# Design review: a nanobody against a Streptomyces MORN repeat variant

Target, the MORN repeat variant: MTSPKRIDIDDPEVDMDGGGNLSYKGEPFTGEVAEYAGDSLISLDEYADGVLHGKSQEWHLNGTLSSAGRAKHGHPVGTWKQWHPNGSIASERVFAAAGRTMLSDRAWDENGNLTREWQRNTD

Starting nanobody: QWQLVESGGGLVQAGGSLRLSCTASGFSRRISKMGWYRQTAGNEREWVAFITLALYPEYADSVKGRFTISRDNAKNTVYLQMNSLKPEDTAVYYCAAKVFGYGGRSWGQGTPVTVSS

This is the structural model for those sequences.
């Protein structure tokens, strides 16, 4: 019986190359990769065959979500959100389904005021 | 492929100050947060501080009040101002960055800091 595996990014058996490829005990890793600051979970990322693929989540030290989005083959896709430590939305970025290309970007300050808004022009 | 280049380490007396800097190249607009870790020989790497693209800093309890992290988004550079240094702060300091949609963390080569009593 096997369950989906979660490993700590700081585990001595974790090896990462400069291109974002992750192996665990010498094999490309599939599963969840966690990162901690002290005892606080600050990141949880899904990997397939050694590359980020699936959900990507980050938290502020106070435990509130700080970032969430999805990746495909090591590249962001769809909507990525970031939040201020008070829980209010800090940014919303939208990436093309094929990845890499940002289609729009909005940002807000902690009081909810829009501070940045951009959308890619397309023909 | 992007890289991180640290500078500013060195030898300093207890109670003194140092300022570390780290510049990222290659993926400038996609870096969601940057920060610092430190490591002494034979020990696990310890988180020190992060700062987000929105310039929100967070610190480990052991350095809070003494260290200040800052970030210049235009230059993709993060700084760590380390004040009131203690011998316990002696370590190799590593710059780290997390990039939207890319796995793991990228690390610099490290910059040694020695705080003598």
């Amino acid at each position: 019986m096997t369950s989906p595996k979660r490993i700590d990014i700081d585990d001595p058996e974790v090896d990462m190359d400069g291109g974002g490829n992750l192996s665990y005990k010498g094999e490309p890793f599939t599963g969840e990769v966690a990162e901690y600051a002290g005892d606080s979970l600050i990141s949880l990322d899904e990997y397939a065959d050694g590359v980020l693929h699936g959900k990507s989540q980050e938290w502020h030290l106070n435990g509130t979500l700080s970032s969430a989005g999805r990746a495909k083959h090591g590249h962001p896709v769809g909507t990525w959100k970031q939040w201020h430590p008070n829980g209010s939305i800090a940014s919303e970025r939208v990436f093309a389904a094929a990845g890499r290309t940002m289609l729009s970007d909005r940002a807000w300050d902690e009081n909810g005021n829009l501070t940045r808004e951009w959308q890619r022009n397309t023909d | 492929q992007w890289q991180l280049v640290e500078s500013g380490g060195g030898l300093v007396q207890a109670g003194g100050s140092l300022r570390l800097s780290c510049t990222a190249s290659g993926f400038s607009r996609r870096i969601s947060k940057m920060g610092w870790y430190r490591q002494t020989a034979g020990n696990e790497r310890e988180w020190v501080a992060f700062i987000t693209l929105a310039l929100y800093p967070e610190y480990a309890d052991s350095v809070k009040g003494r260290f200040t992290i800052s970030r210049d988004n235009a230059k993709n550079t993060v700084y760590l101002q380390m004040n009131s240094l203690k011998p316990e702060d002696t370590a190799v300091y590593y710059c780290a960055a997390k990039v939207f949609g890319y796995g793991g963390r990228s690390w610099g080569q490290g910059t040694p800091v020695t705080v003598s009593s």

The site spans the target's strands and adjoining loops. Binder K33, K98 and R105 meet an acidic patch formed by target D10, E35, D45 and E58. Binder F100 lies against target W80, Q82 and R93, while binder W47 and F50 cover target A37, I42 and L61. Each chain is numbered sequentially, without an antibody numbering scheme.

All structures and binding outcomes here come from prediction, and none has been measured.

## S32R + L53I + G101L

In the starting binder, S32 (CDR1) grazes target E58 and Q82, L53 (CDR2) grazes target R93, and G101 (CDR3) shares a backbone hydrogen bond with target H75. This mutant is flagged for a large predicted affinity loss, so the start is retained. It yields no reliable bound structure, leaving the cause unexplained.

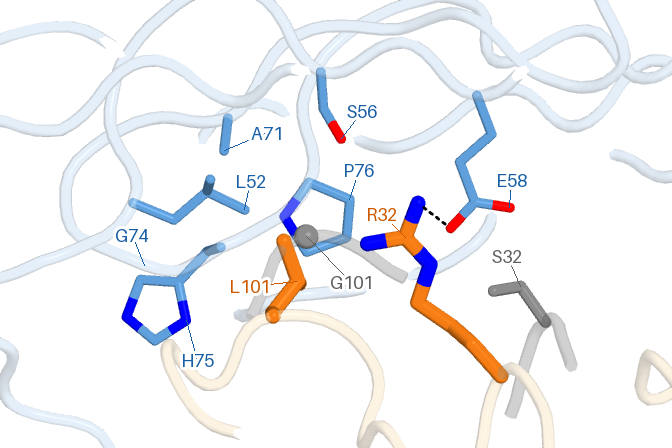
G101L and S32R near target E58, H75 and P76, with old side chains gray, new ones orange and target residues blue. Throughout, dashed lines are the polar contacts of just the one model drawn; the description keeps to bonds found in a majority of the models.

## L53E

Binder L53, at the fringe of target R93, now changes alone. As a result of L53E, predicted affinity rises sharply, and this becomes the best design so far. E53 forms a salt bridge with target R93, so charge pairing probably explains the gain. Nearby contacts shift too: binder F50 reaches target L61, while binder K98 loses its bonds to target S43 and E58.

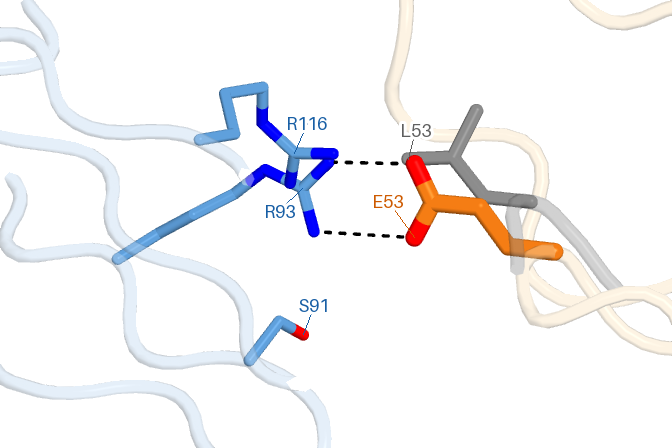
L53E beside target S91, R93 and R116.

## F50L + G101A + G104A

Binder F50 (CDR2) rests on target I42 and L61. In CDR3, G101 now only skims the surface around target H75, and the G104 backbone hydrogen-bonds to target Y47. For this variant, predicted affinity declines steeply, and the mutations are dropped.

A101 contacts target P76 and W80, and A104 adds target M16, but L50 hardly reaches the surface. Losing the aromatic ring may outweigh the new packing, or the alanines may strain the loop.

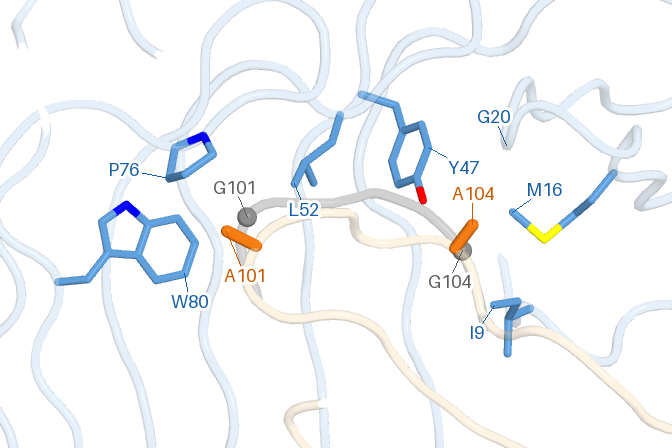
G101A and G104A with target M16, Y47, P76 and W80.

## R29Y + K33R + F100I

In CDR1, the R29 backbone hydrogen-bonds to target R93, and K33 pairs with target E58. In CDR3, F100 lies against target W80, Q82, R93 and F95. The prediction flags an affinity gain, and all three mutations carry forward.

Y29 hydrogen-bonds to target H75 and nestles against target P76, F95 and R100. R33 bridges target E35 and E58 and leans on I42, while I100 keeps target W80 and F95. Tyrosine's packing and arginine's broader charged group plausibly help, though their shares cannot be separated.

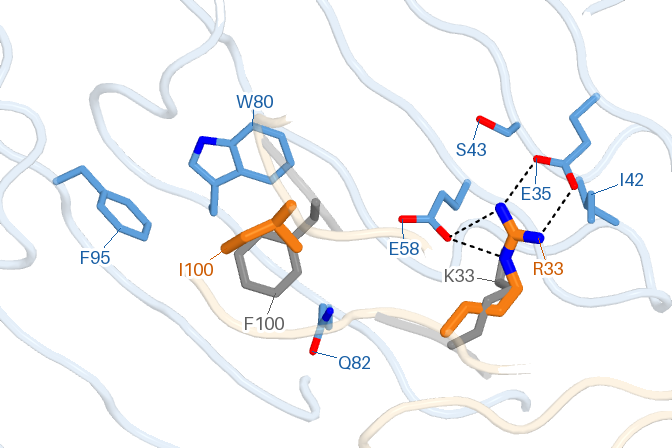
F100I and K33R with target E35, E58, W80 and F95.

## R30I + F50Y + G101K

Binder R30 (CDR1) pairs with target D105 but lies against the like-charged target R93. F50 covers target I42 and L61, and G101 again has its backbone bond to target H75. With these mutations, predicted affinity is neither gained nor lost, and none is kept.

I30 contacts target R93 and F95, Y50 retains target I42, and K101 takes over target P76 from binder Y29. Relief of charge repulsion may offset the lost contacts. Position 101 apparently can accept a long side chain.

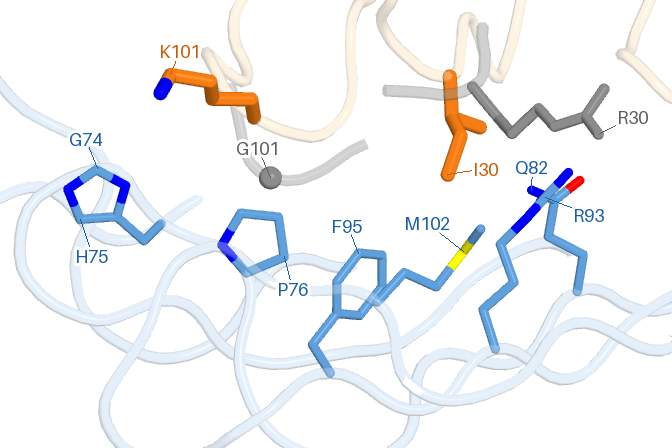
G101K and R30I with target H75, P76, R93 and F95.

## Y29R + R33N + F50Y

Binder Y29 sits among target H75, P76, F95 and R100, R33 bridges target E35 and E58, and F50 covers target I42 and L61. For this variant, modelled affinity falls heavily, and the best design so far stands.

R29 moves to target M102, D105 and W118, N33 offers only a hydrogen bond to target E58, and Y50 loses its packing. Since F50Y also appears in a neutral mutant, the lost ring at 29 and charge at 33 are likelier causes.

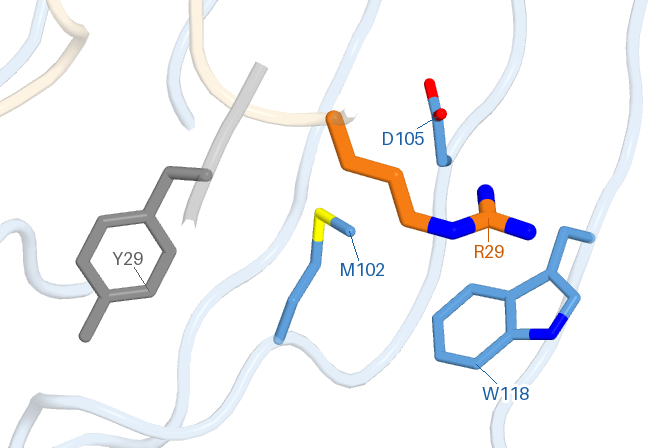
Y29R near target M102, D105 and W118, with the old binder overlaid on the new pose.

## R33Q + F50I + Y102F

Binder R33 pairs with the target glutamates and shares target I42 with binder F50. Y102 (CDR3) lies on the target's G18–G20 stretch and hydrogen-bonds to its backbone. The flag here is a large predicted affinity loss, and the mutant is set aside.

Q33 and F102 make only glancing contact, and I50 has no lasting partner. Removing a charge, a ring and a hydroxyl together probably loosens several parts of the interface.

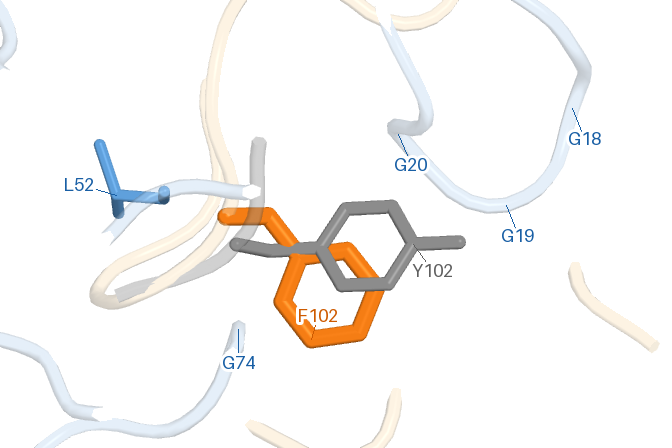
Y102F beside target G18, G19, G20 and L52.

## R33S

Binder R33, which bridges target E35 and E58 and leans on I42, changes alone. As a result of R33S, predicted affinity drops, so arginine stays. S33 scarcely reaches target E58, and binder G101, Y102 and R105 also lose contacts. This isolates position 33 and suggests that it needs length and positive charge.

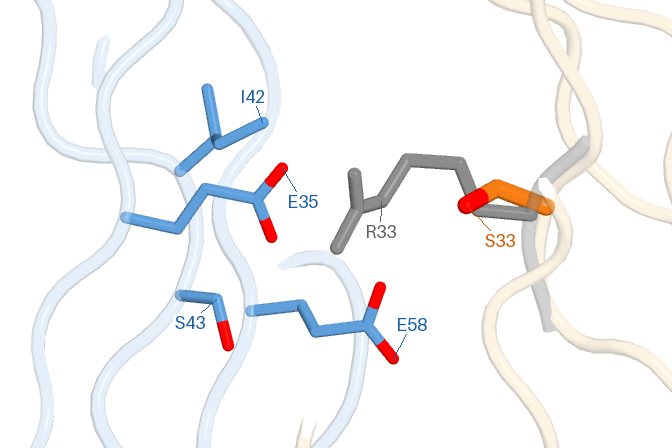
R33S with target E35, I42, S43 and E58.

## R30P + K98R + Y102I

Binder R30 lies against target R93 and pairs with target D105. K98 (CDR3) pairs with target D45 and touches target E58, while Y102 holds the target's glycine stretch. For this variant, predicted affinity improves, making it the best design so far.

P30 keeps contact with target R93 without a like charge. R98 bridges target D45 and E58 and hydrogen-bonds to target S43 and S56. The I102 backbone bonds to target Y47, and binder framework W2 settles onto target G18 and G19. A richer polar network and reduced repulsion are both plausible contributors.

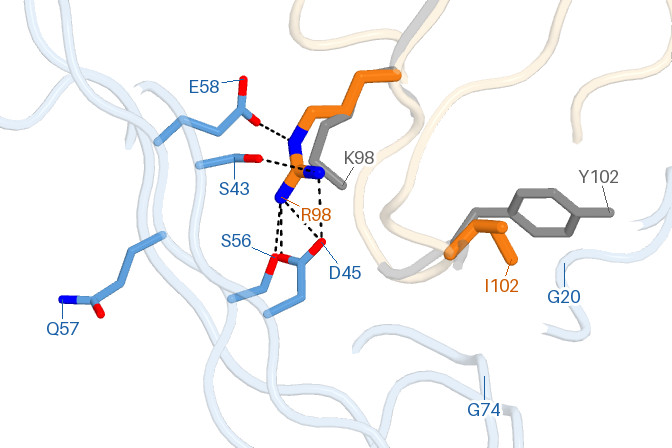
K98R and Y102I with target G20, S43, D45, S56 and E58.

## R33H + E53I + R98S

Binder R33 and R98 engage the acidic patch, while E53 bonds to target Q82 and R93. This combination is flagged for a severe loss of predicted affinity and is dropped.

H33 hydrogen-bonds to target E35 and E58, I53 rests on target Q82, and S98 has no stable contact. The salt bridges at these positions all vanish, which likely accounts for the fall.

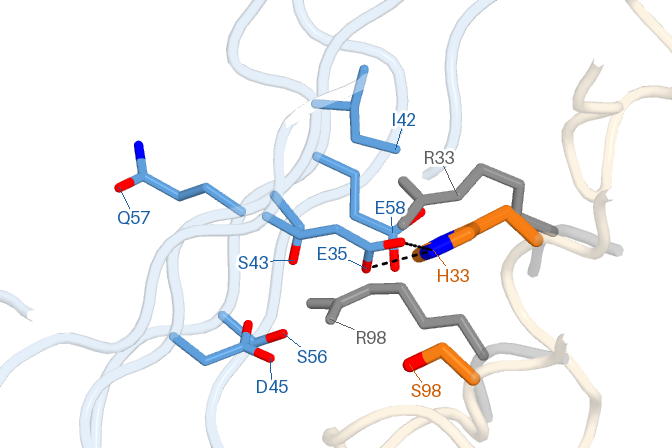
R33H and R98S with target E35, D45 and E58.

## Y56F

Binder Y56 (CDR2) rests on target P85. Following Y56F, predicted affinity is essentially unchanged, and tyrosine stays. F56 makes the same contact, suggesting that the ring does the packing and the hydroxyl adds little.

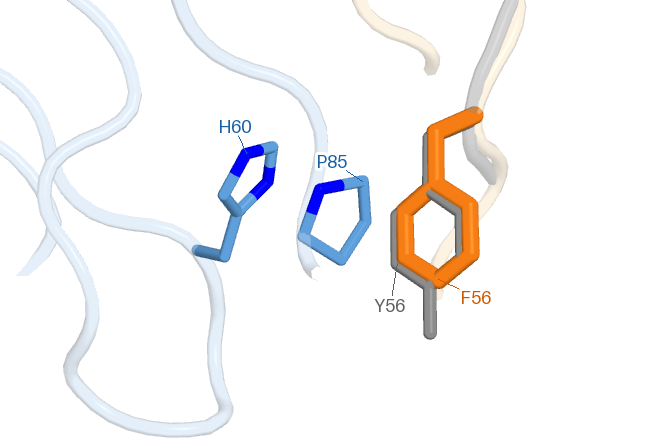
Y56F beside target H60 and P85.

## S28T + A54S + Y56F

Binder S28 (CDR1) has no regular target partner, A54 (CDR2) brushes target H84 and A90, and Y56 rests on target P85. For this variant, computed affinity holds steady, and nothing carries forward. The contacts are unchanged, as might be expected of conservative mutations at the interface edge.

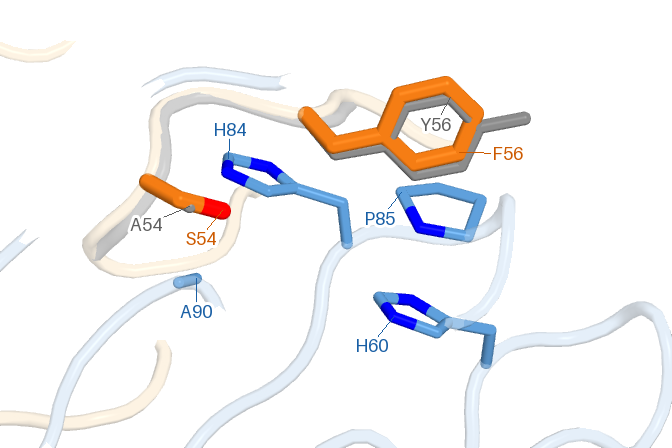
Y56F and A54S with target H84, P85 and A90.

## R33N + E53Y + R105Y

Binder R33 pairs with target E35 and E58, and E53 with target R93. R105 (CDR3) bridges target D10 and E35 and lies against I9. The prediction flags a large affinity loss, so the charged residues stay.

N33 only hydrogen-bonds to target E58, Y53 skims target R93 and R116, and Y105 rests on target E35. Neutral side chains again seem poor substitutes for charge pairs, though no single cost is isolated.

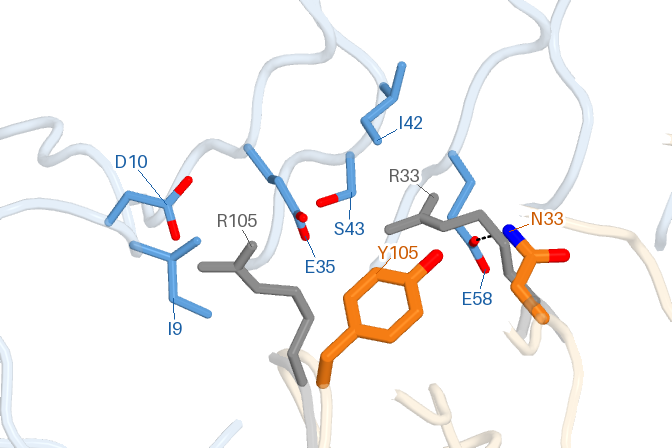
R105Y and R33N with target I9, D10, E35 and E58.

## Y29G + I100F + I102P

Binder Y29 contacts target H75, P76, F95 and R100, I100 touches target W80 and F95, and the I102 backbone bonds to target Y47. As a result of these mutations, predicted affinity weakens, and they are dropped.

G29 loses touch with the target, F100 trades target F95 for Q82, and P102 keeps the backbone bond. The missing tyrosine is the most visible loss, but the other changes may contribute.

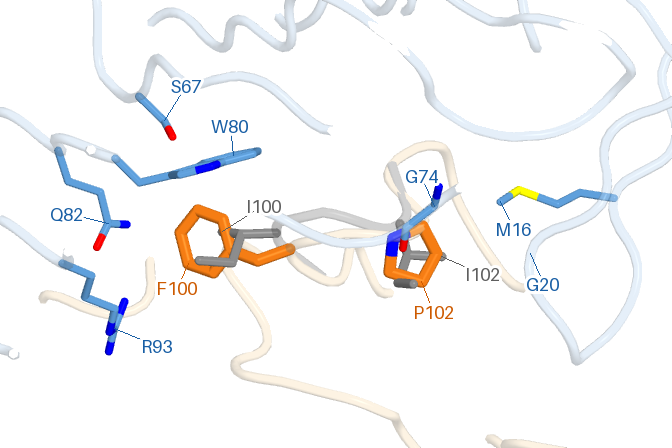
I100F and I102P with target G20, W80, Q82 and R93.

## S32I + I100Y + I102P

Binder S32 hydrogen-bonds to target E58, I100 sits on target W80 and F95, and I102 bonds to target Y47. For this variant, predicted affinity declines, leaving the best design so far in place.

I32 meets target W80, and P102 makes only faint contact. Y100 spreads over target P76, W80, R93 and F95, with hydrogen bonds to target Q82 and R93. However, binder R33 releases target I42 and binder R98 releases target S43, so the added bulk may disturb the neighbouring polar network.

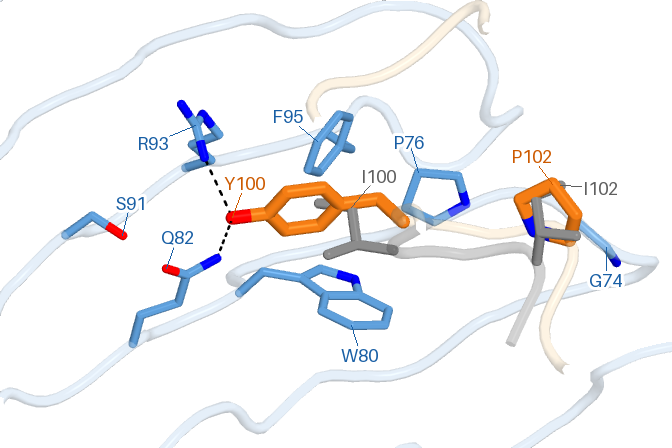
I100Y and I102P with target P76, W80, Q82, R93 and F95.

## S32I + A54G + I100Y

Binder S32 bonds to target E58, A54 brushes target H84 and A90, and I100 touches target W80 and F95. This mutant is flagged for a predicted affinity loss and is not kept.

G54 has no lasting contact, while I32 and Y100 reproduce the preceding mutant's contacts and its losses at binder R33 and R98. That points to the shared S32I + I100Y pair, without distinguishing between them.

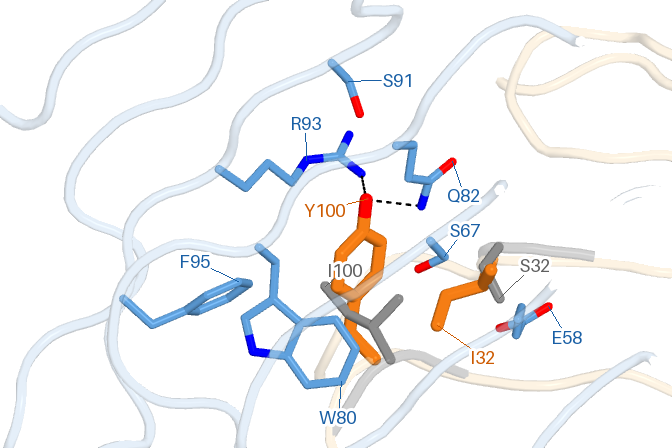
I100Y and S32I with target E58, W80, Q82 and R93.

## P30Q + E58F + I102Y

Binder P30 touches target R93, the binder's own E58 (CDR2) touches target L61, and I102 bonds to target Y47. With these mutations, predicted affinity is neither gained nor lost, and the design stays as it is.

Q30 keeps target R93, F58 covers target H60 and L61, and Y102 rests on target G19. These positions appear tolerant, which hints that K98R matters more than Y102I in their shared gain.

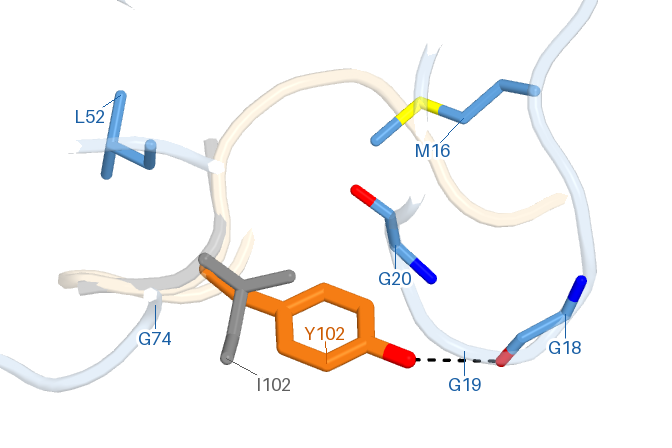
I102Y beside target G18, G19 and G20.

## R29Y + R30P + K33R + L53E + K98R + F100I + Y102I

These mutations together give the overall best design, which is predicted to bind far better than the start and has a confidently modelled interface.

Its sequence: QWQLVESGGGLVQAGGSLRLSCTASGFSYPISRMGWYRQTAGNEREWVAFITEALYPEYADSVKGRFTISRDNAKNTVYLQMNSLKPEDTAVYYCAARVIGIGGRSWGQGTPVTVSS

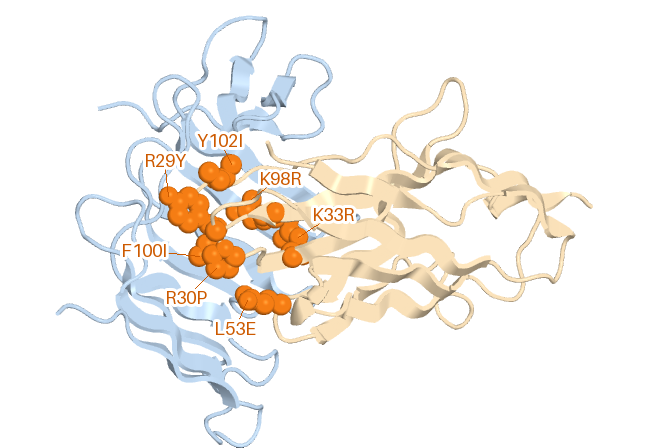
The whole final complex, with the target pale blue, the binder pale orange and side chains that differ from the start as orange spheres.

## What this target wants from a binder

The predictions chiefly favor complementary charge: arginines at binder 33, 98 and 105 against target D10, E35, D45 and E58, and glutamate at binder 53 against target R93. Single mutations support positions 33 and 53, while the case for 98 and 105 rests on combinations.

Around these charges, the models favor tyrosine at binder 29 against target H75, P76 and F95, an aromatic ring at 50 over target I42, isoleucine at 100 on target W80 and F95, and serine at 32 beside target E58. Binder 56 accepts tyrosine or phenylalanine, 30 accepts several uncharged residues, and 102 accepts isoleucine or tyrosine.

The predictions argue against neutralizing the paired charges, removing the rings at 29 or 50, and enlarging 32 and 100 together. Extra local contacts do not appear to compensate for disturbing the network around the target's acidic patch.